Biochemist: The target is a tetratricopeptide repeat protein from a Gammaproteobacteria bacterium: MDMLQSLLKLYDEGQDNVLLRFSLGNEYFKRERYDEAEHHLRAALAHDPEYSAAWKILGRTLADAGRPLEAVAVFERGIEVAEGRGDIQAAKEMRVFLKRARKAVEGGGAG

The starting binder is a nanobody, numbered sequentially: DVQLVESGGGLVQPGGSLRLSCAASESISNIFSLAWYRQGPGEQRELVAVIIIGDTTAYADSVKGRFTISRDNAKNMVYLLMSNLRPEDTAVYYCNRVNREPWGQGTQVTVSS

The predicted pose of the binder on its target:
């Protein structure tokens, strides 16, 4: 049974918590299924808005889906959350992704 | 289903200011992201400003420093304050839950001397 099927079975059985929603979102992200990833990652953040990893993967999902301006907002918020929690590594990683997303916004505006 | 109705457009001279309003049919406090888009004549609709839960904002480079998105959850309103307007800002402006059907009618902004 692959990872996604295992996670979906738990979800279909009625589990709904931050770890499960993040795991579903991350699995969909790895499979480039960005709409499904976004859905679950937003639900993870609804359960726990302090979950730094969910902010990071959501921002990456939006950026890879060709929505870099939204990704910029998500990364900026995620950095605030990570710094507020002392999660220095997560903040550093999101700053790298933030710079990349900002460049994509500039490239989309070239005209 | 949340309905979003834009208003506040009009004719304005270059350098002028205008505030667009977006009225929601129900609570926006739990909506993850709200945004303003614009579509000029013969152009594709482009995202110009976004606000997400926690009131973090981001702007397209073409409007950064001139436009401000905000929301008032108590009134179920989203705003776009536009200052130092330019002729290239001429467009129909749309408020949306970030690229979700259906789109509203929009509100026309025309910047002309």
């Amino acid at each position: 049974m692959d990872m996604l099927q295992s996670l979906l079975k738990l979800y279909d059985e009625g589990q709904d918590n931050v770890l499960l929603r993040f795991s579903l979102g991350n699995e969909y992200f790895k499979r480039e299924r960005y709409d499904e990833a976004e859905h679950h990652l937003r639900a993870a953040l609804a359960h726990d808005p302090e979950y730094s990893a969910a902010w990071k993967i959501l921002g990456r999902t939006l950026a890879d889906a060709g929505r870099p301006l939204e990704a910029v907002a998500v990364f900026e918020r995620g950095i605030e959350v990570a710094e507020g929690r002392g999660d220095i590594q997560a903040a550093k990683e999101m700053r790298v992704f933030l710079k990349r997303a900002r460049k994509a916004v500039e490239g989309g505006g070239a005209g | 289903d949340v309905q979003l109705v834009e208003s506040g457009g009009g004719l304005v001279q270059p350098g002028g200011s205008l505030r667009l309003s977006c009225a929601a049919s129900e609570s926006i406090s739990n909506i993850f992201s709200l945004a303003w888009y614009r579509q000029g004549p013969g152009e594709q609709r482009e995202l110009v400003a976004v606000i997400i839960i926690g009131d973090t904002t981001a702007y397209a480079d073409s409007v950064k420093g001139r436009f401000t998105i905000s929301r008032d959850n108590a009134k179920n309103m989203v705003y776009l304050l536009m200052s130092n307007l330019r002729p290239e800002d001429t467009a129909v402006y749309y408020c949306n839950r970030v690229n979700r059907e259906p789109w509203g009618q929009g509100t026309q902004v025309t910047v002309s001397s």

How does it sit?

Structural biologist: Against the target's helices. The binder's Phe32, in CDR1, packs against target Arg42, Trp55, Leu58 and Val74. CDR2 covers target Leu69, Val72, Ala73, Val74 and Arg77, while CDR3 reaches Glu70. All structures and outcomes here are computed, with effects drawn from comparing modelled interfaces rather than from measurement. Each mutation alters the incumbent, the best binder so far.

Biochemist: Should I prioritize Phe32→Met, replacing the ring in that pocket?

Structural biologist: No, predicted binding falls sharply, and no reliable pose emerges. Flexible methionine probably cannot reproduce a flat ring's packing.

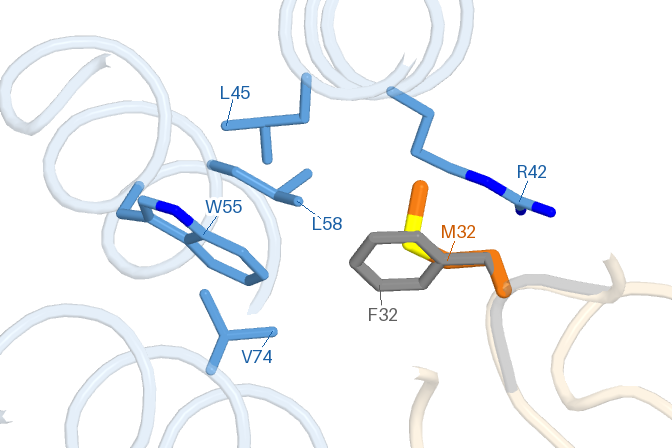
Phe32→Met overlaid on the earlier pose, with the old side chain gray, the new orange, and target Arg42, Trp55, Leu58 and Val74 blue. Dashes in these pictures mark polar contacts in a single prediction; the text counts only contacts that most of the models share.

Biochemist: Gly54, in CDR2, grazes target Arg77. What does Gly54→Tyr do to affinity?

Structural biologist: It reduces predicted affinity and leaves the placement uncertain. The loop may need glycine's flexibility or small size.

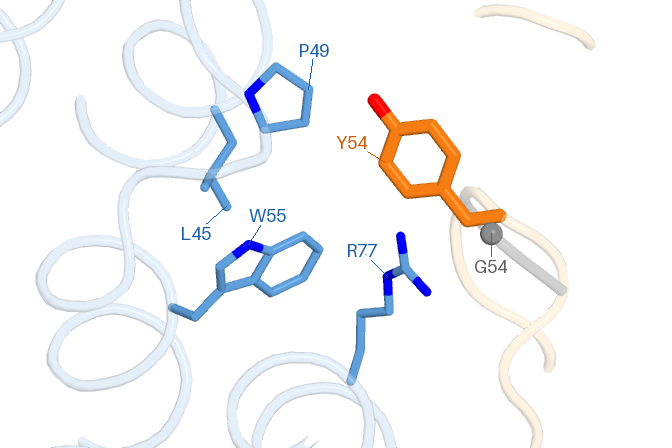
Gly54→Tyr with target Leu45, Pro49, Trp55 and Arg77.

Biochemist: Say we engineered Tyr59→His, where CDR2 brushes target Leu69. Gain, loss or no real change?

Structural biologist: A predicted gain, making this the incumbent. Histidine touches Leu69 just as lightly, so the contacts don't explain it.

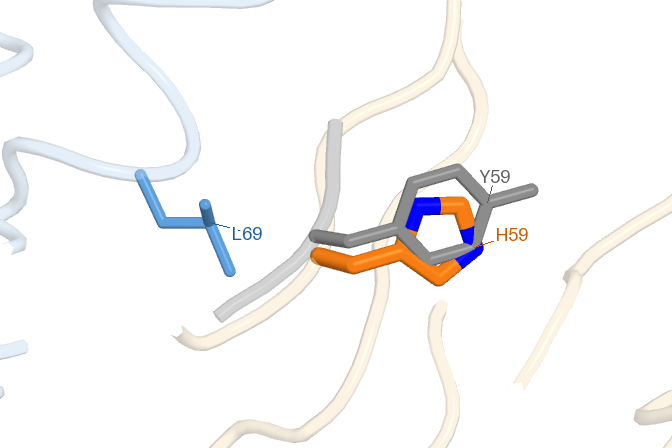
Tyr59→His beside target Leu69.

Biochemist: Thr56 rests on target Ala73, and His59 skims Leu69. What consequence does Thr56→Leu + His59→Tyr have?

Structural biologist: Modelled binding becomes much weaker, with no trustworthy pose. Restoring tyrosine undoes a gain, and leucine may fit poorly, but their shares are unclear.

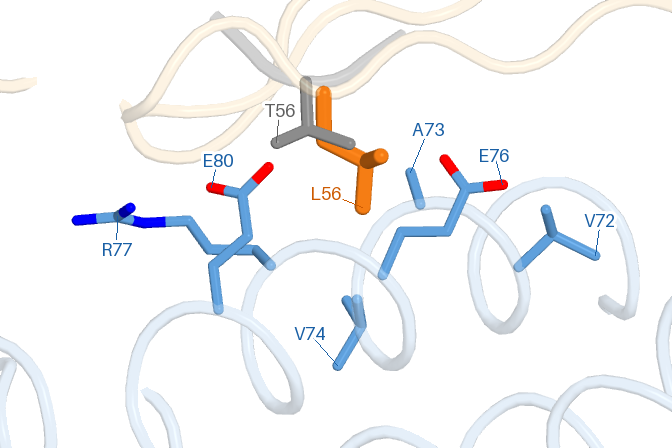
Thr56→Leu overlaid on the earlier pose, near target Ala73, Arg77 and Glu80.

Biochemist: Val98, in CDR3, packs against target Glu70. Would one anticipate Val98→Thr binding less well than the incumbent?

Structural biologist: No, better binding is predicted, and we keep it. Threonine retains that packing and hydrogen-bonds to target Arg42, though the binder's Val50 loosens from Leu69. A hydroxyl on a valine-sized side chain plausibly suits these charged neighbors.

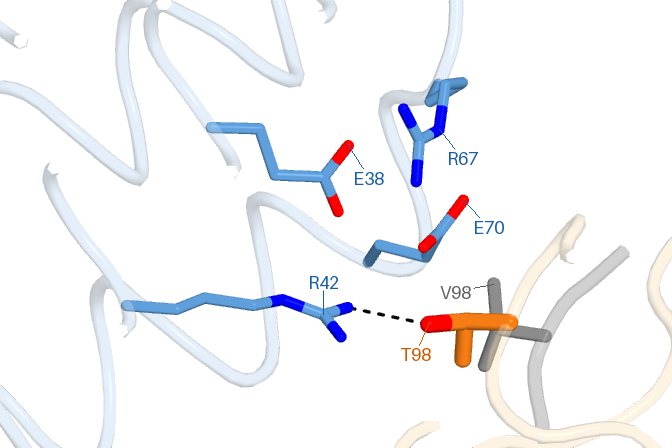
Val98→Thr among target Glu38, Arg42, Arg67 and Glu70.

Biochemist: Phe32's pocket now includes target Leu45, and the binder's Arg100 lies near the like-charged target Arg42. Should I prioritize Phe32→Ile + Arg100→Lys?

Structural biologist: No, predicted binding drops steeply. Isoleucine holds only target Leu45 and Trp55, and lysine finds no steady partner. An underfilled pocket is plausible, though this pair cannot assign blame.

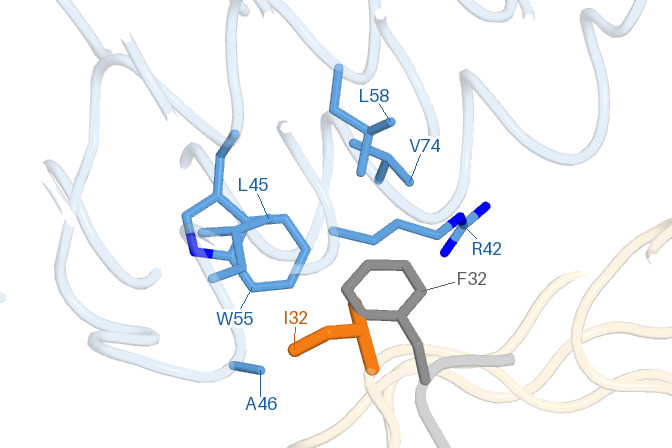
Phe32→Ile with target Arg42, Leu45, Trp55, Leu58 and Val74.

Biochemist: Val50, in CDR2, lightly touches target Leu69, Glu70 and Ala73. What does Phe32→Gln + Val50→Tyr do, changing both it and the pocket residue?

Structural biologist: It greatly reduces computed affinity, and no dependable pose remains. Glutamine may be too polar for the pocket, tyrosine too bulky, or both.

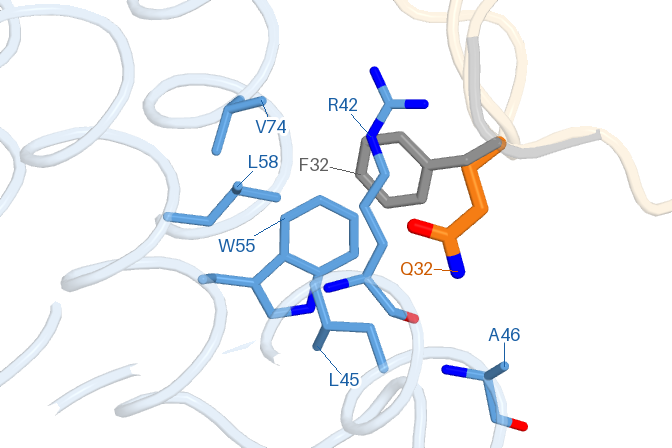
Phe32→Gln overlaid on the earlier pose, with target Leu45, Trp55, Leu58 and Val74.

Biochemist: Say we engineered Arg97→Trp, where CDR3 just reaches target Arg42. Gain, loss or neither?

Structural biologist: No real change is predicted, so the incumbent stays. Tryptophan makes no lasting target contact, suggesting this position contributes little directly.

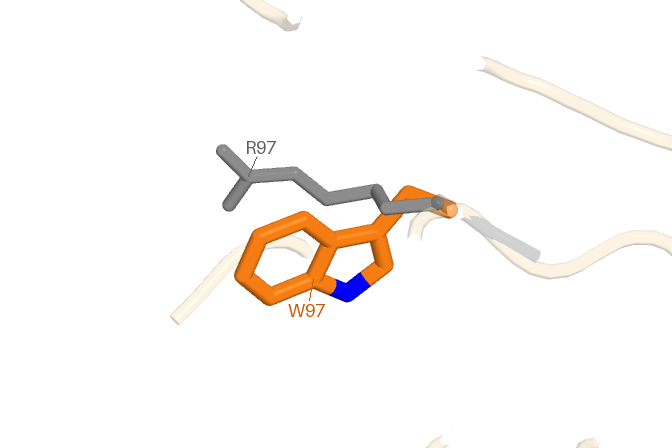
Arg97→Trp, with no target residue close enough to draw.

Biochemist: Back in the pocket by target Trp55, what consequence does Phe32→Ile have alone?

Structural biologist: Predicted binding becomes far weaker, even without the lysine. Isoleucine loses target Arg42, Leu58 and Val74. The binder's Ile53 gains contacts with Trp55 and Arg77, but its Ile52, Thr56 and Thr98 each lose packing. The shorter, branched side chain seems to shift the whole interface.

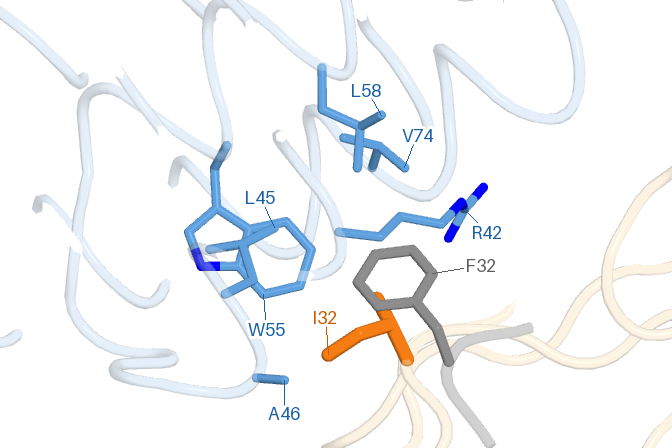
Phe32→Ile with target Arg42, Leu45, Trp55, Leu58 and Val74.

Biochemist: Beside the pocket-bound Phe32, Ser33 hydrogen-bonds to target Arg42. Would one anticipate weaker binding from Phe32→Leu + Ser33→Ala?

Structural biologist: Yes, much weaker in the prediction, without a convincing pose. The ring and the hydroxyl vanish together, so either could matter.

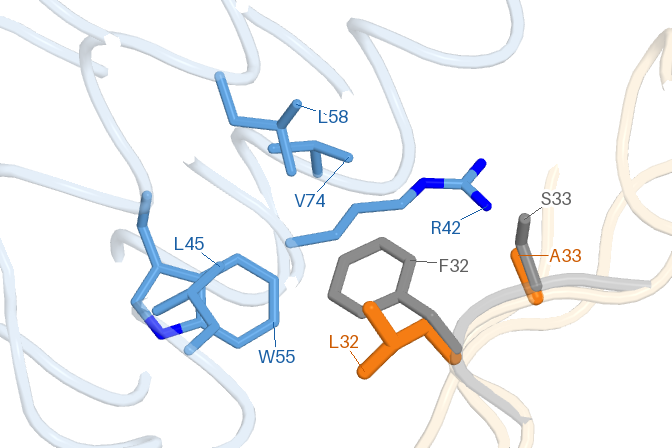
Phe32→Leu + Ser33→Ala overlaid on the earlier pose, with target Arg42, Trp55 and Leu58.

Biochemist: Asn99, in CDR3, grazes target Arg67. Should I prioritize Asn99→His?

Structural biologist: Yes, predicted binding rises, and this becomes the incumbent. Histidine hydrogen-bonds to target Asp35 and packs against Arg67, probably because its ring offers both a polar nitrogen and a flat face. The binder's Thr98 also gains a hydrogen bond to Glu70, and Val50 settles back onto Leu69.

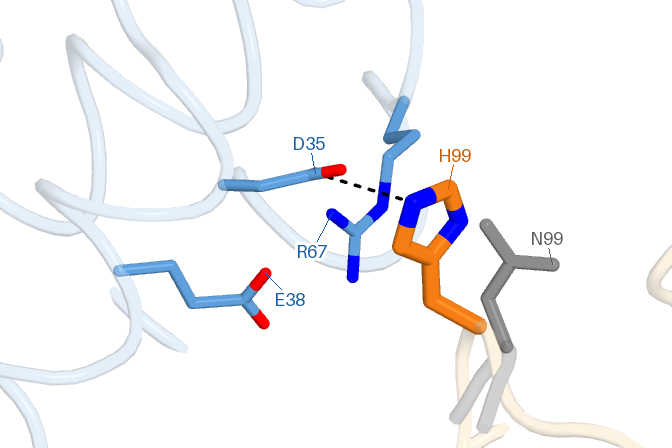
Asn99→His with target Asp35, Glu38 and Arg67.

Biochemist: Val50 packs against target Leu69, and Ala58 against Leu69, Val72 and Ala73. What does Val50→Trp + Ala58→Trp do to affinity?

Structural biologist: It lowers modelled affinity drastically, leaving no credible pose. This helix face probably sits too close to accommodate both large rings.

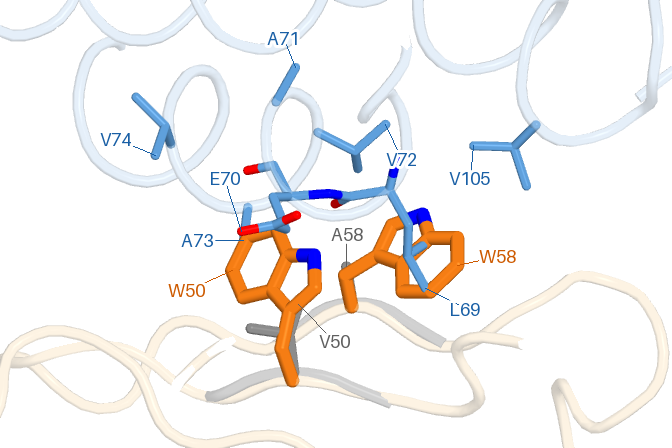
Val50→Trp + Ala58→Trp overlaid on the earlier pose, against target Leu69, Val72 and Ala73.

Biochemist: Say we engineered just Phe32→Leu, in the pocket running from target Arg42 to Val74. Which way does binding go?

Structural biologist: A large predicted loss. Leucine keeps target Arg42, Leu45 and Trp55 but misses Leu58 and Val74, and the binder's Val50, Ile52 and Thr56 lose packing. Being hydrophobic is apparently insufficient without the ring's reach and shape.

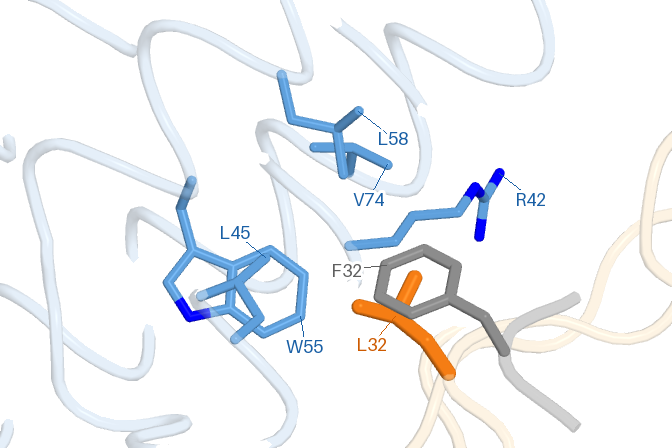
Phe32→Leu with target Arg42, Leu45, Trp55, Leu58 and Val74.

Biochemist: Thr98 packs against and hydrogen-bonds to target Glu70. What consequence does Thr98→Val have?

Structural biologist: Computed binding becomes much weaker. Valine still packs there, but that hydrogen bond disappears, as does the one from the binder's His99 to target Asp35. The hydroxyl may help position its neighbor too.

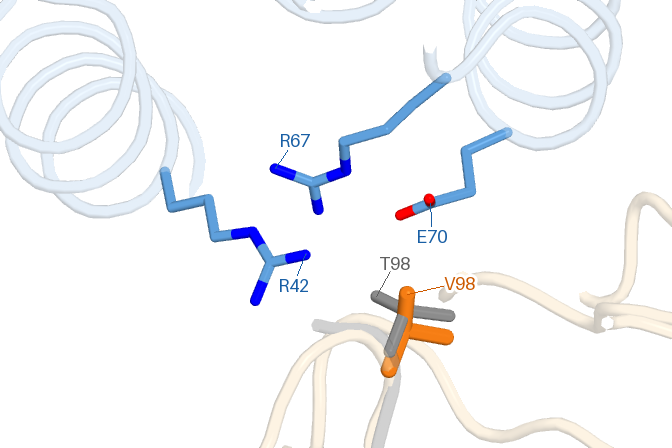
Thr98→Val with target Arg42, Arg67 and Glu70.

Biochemist: Would one anticipate Phe32→Gln alone binding less well, replacing the ring against target Trp55 and Leu58?

Structural biologist: Yes, far weaker binding is expected, and the pose is unresolved. An amide probably pays to shed water in this largely nonpolar pocket without restoring the ring's packing.

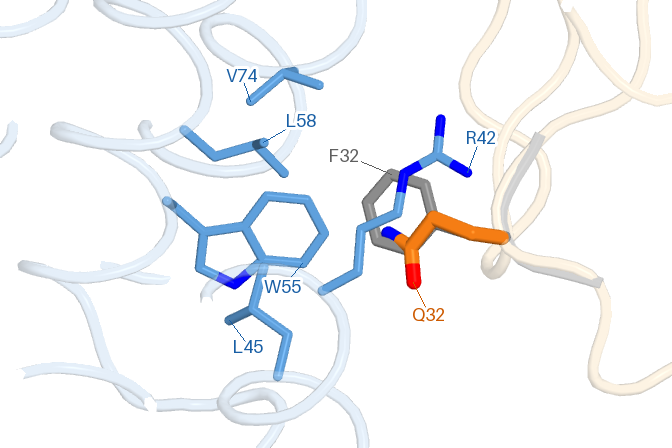
Phe32→Gln overlaid on the earlier pose, with target Leu45, Trp55, Leu58 and Val74.

Biochemist: Thr56 lies against target Ala73 and Arg77, and Ala58 against Leu69, Val72 and Ala73. Should I prioritize Thr56→Leu + Ala58→Asn?

Structural biologist: No, predicted binding falls heavily, with no settled pose. Asparagine may crowd a nonpolar patch. Leucine at 56 has featured in another large loss, but never appears alone.

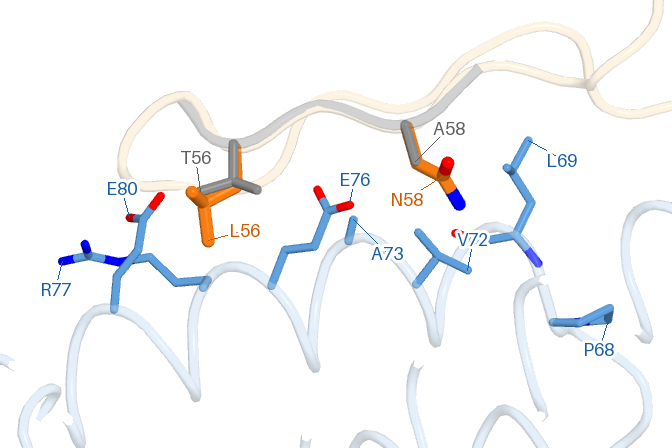
Thr56→Leu + Ala58→Asn overlaid on the earlier pose, with target Leu69, Val72, Ala73 and Arg77.

Biochemist: Thr56 still touches target Ala73 and Arg77, while Arg100 now has no steady partner. What does Thr56→Asn + Arg100→Tyr do to affinity?

Structural biologist: It raises predicted affinity, and both are kept. Asparagine packs against target Arg77 and hydrogen-bonds to Glu80, although the binder's Ile52 leaves Trp55 and Ala58 leaves Ala73. Tyrosine makes no stable contact. The new bond or the removal of a positive charge could help, but neither mutation is isolated.

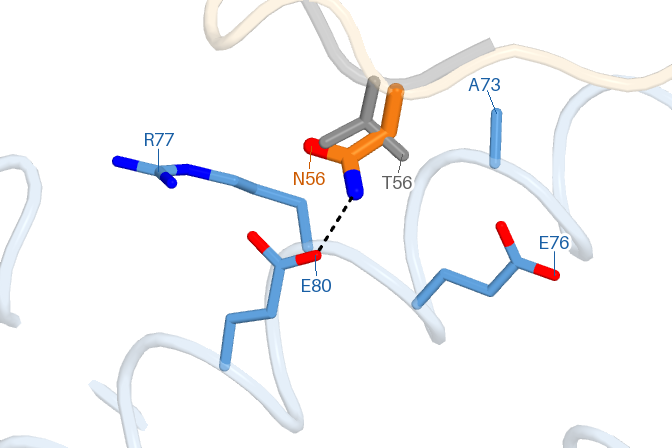
Thr56→Asn with target Ala73, Glu76, Arg77 and Glu80.

Biochemist: Which design is best overall?

Structural biologist: That one, carrying Thr56→Asn + Tyr59→His + Val98→Thr + Asn99→His + Arg100→Tyr. Its interface is confidently modelled, and its predicted binding far exceeds the starting design's.

Its sequence is: DVQLVESGGGLVQPGGSLRLSCAASESISNIFSLAWYRQGPGEQRELVAVIIIGDNTAHADSVKGRFTISRDNAKNMVYLLMSNLRPEDTAVYYCNRTHYEPWGQGTQVTVSS

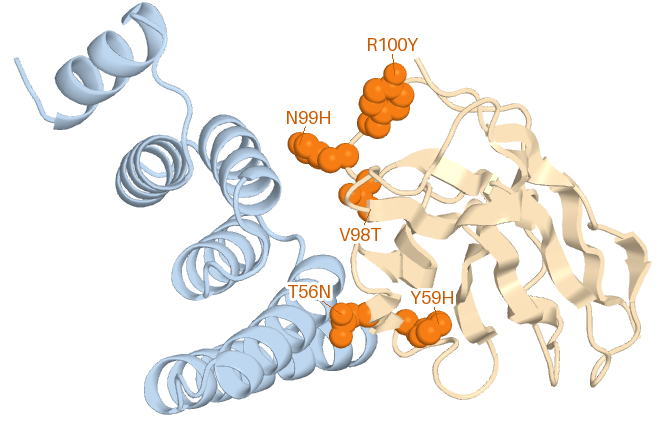
The final complex, target pale blue and binder pale orange, with side chains that differ from the start as orange spheres.

Biochemist: So what does this target want from a binder?

Structural biologist: The predictions favor a nonpolar center with polar edges. Binder position 32 wants phenylalanine, filling the pocket of target Arg42, Leu45, Trp55, Leu58 and Val74. The binder's Leu47, Val50, Ile52 and Ala58 supply modest hydrophobic side chains along the target helix from Leu69 to Arg77.

At the edges, they favor binder Thr98 bonding to target Glu70, and His99 bridging Asp35 and Arg67. Asn56 reaching target Glu80 looks useful, though it comes paired with Tyr100, and His59 is preferred for unclear reasons.

They argue against methionine, isoleucine, leucine or glutamine at binder position 32, tyrosine at 54, losing the hydroxyl at 98 and, less certainly, leucine at 56 or added bulk at 50 and 58.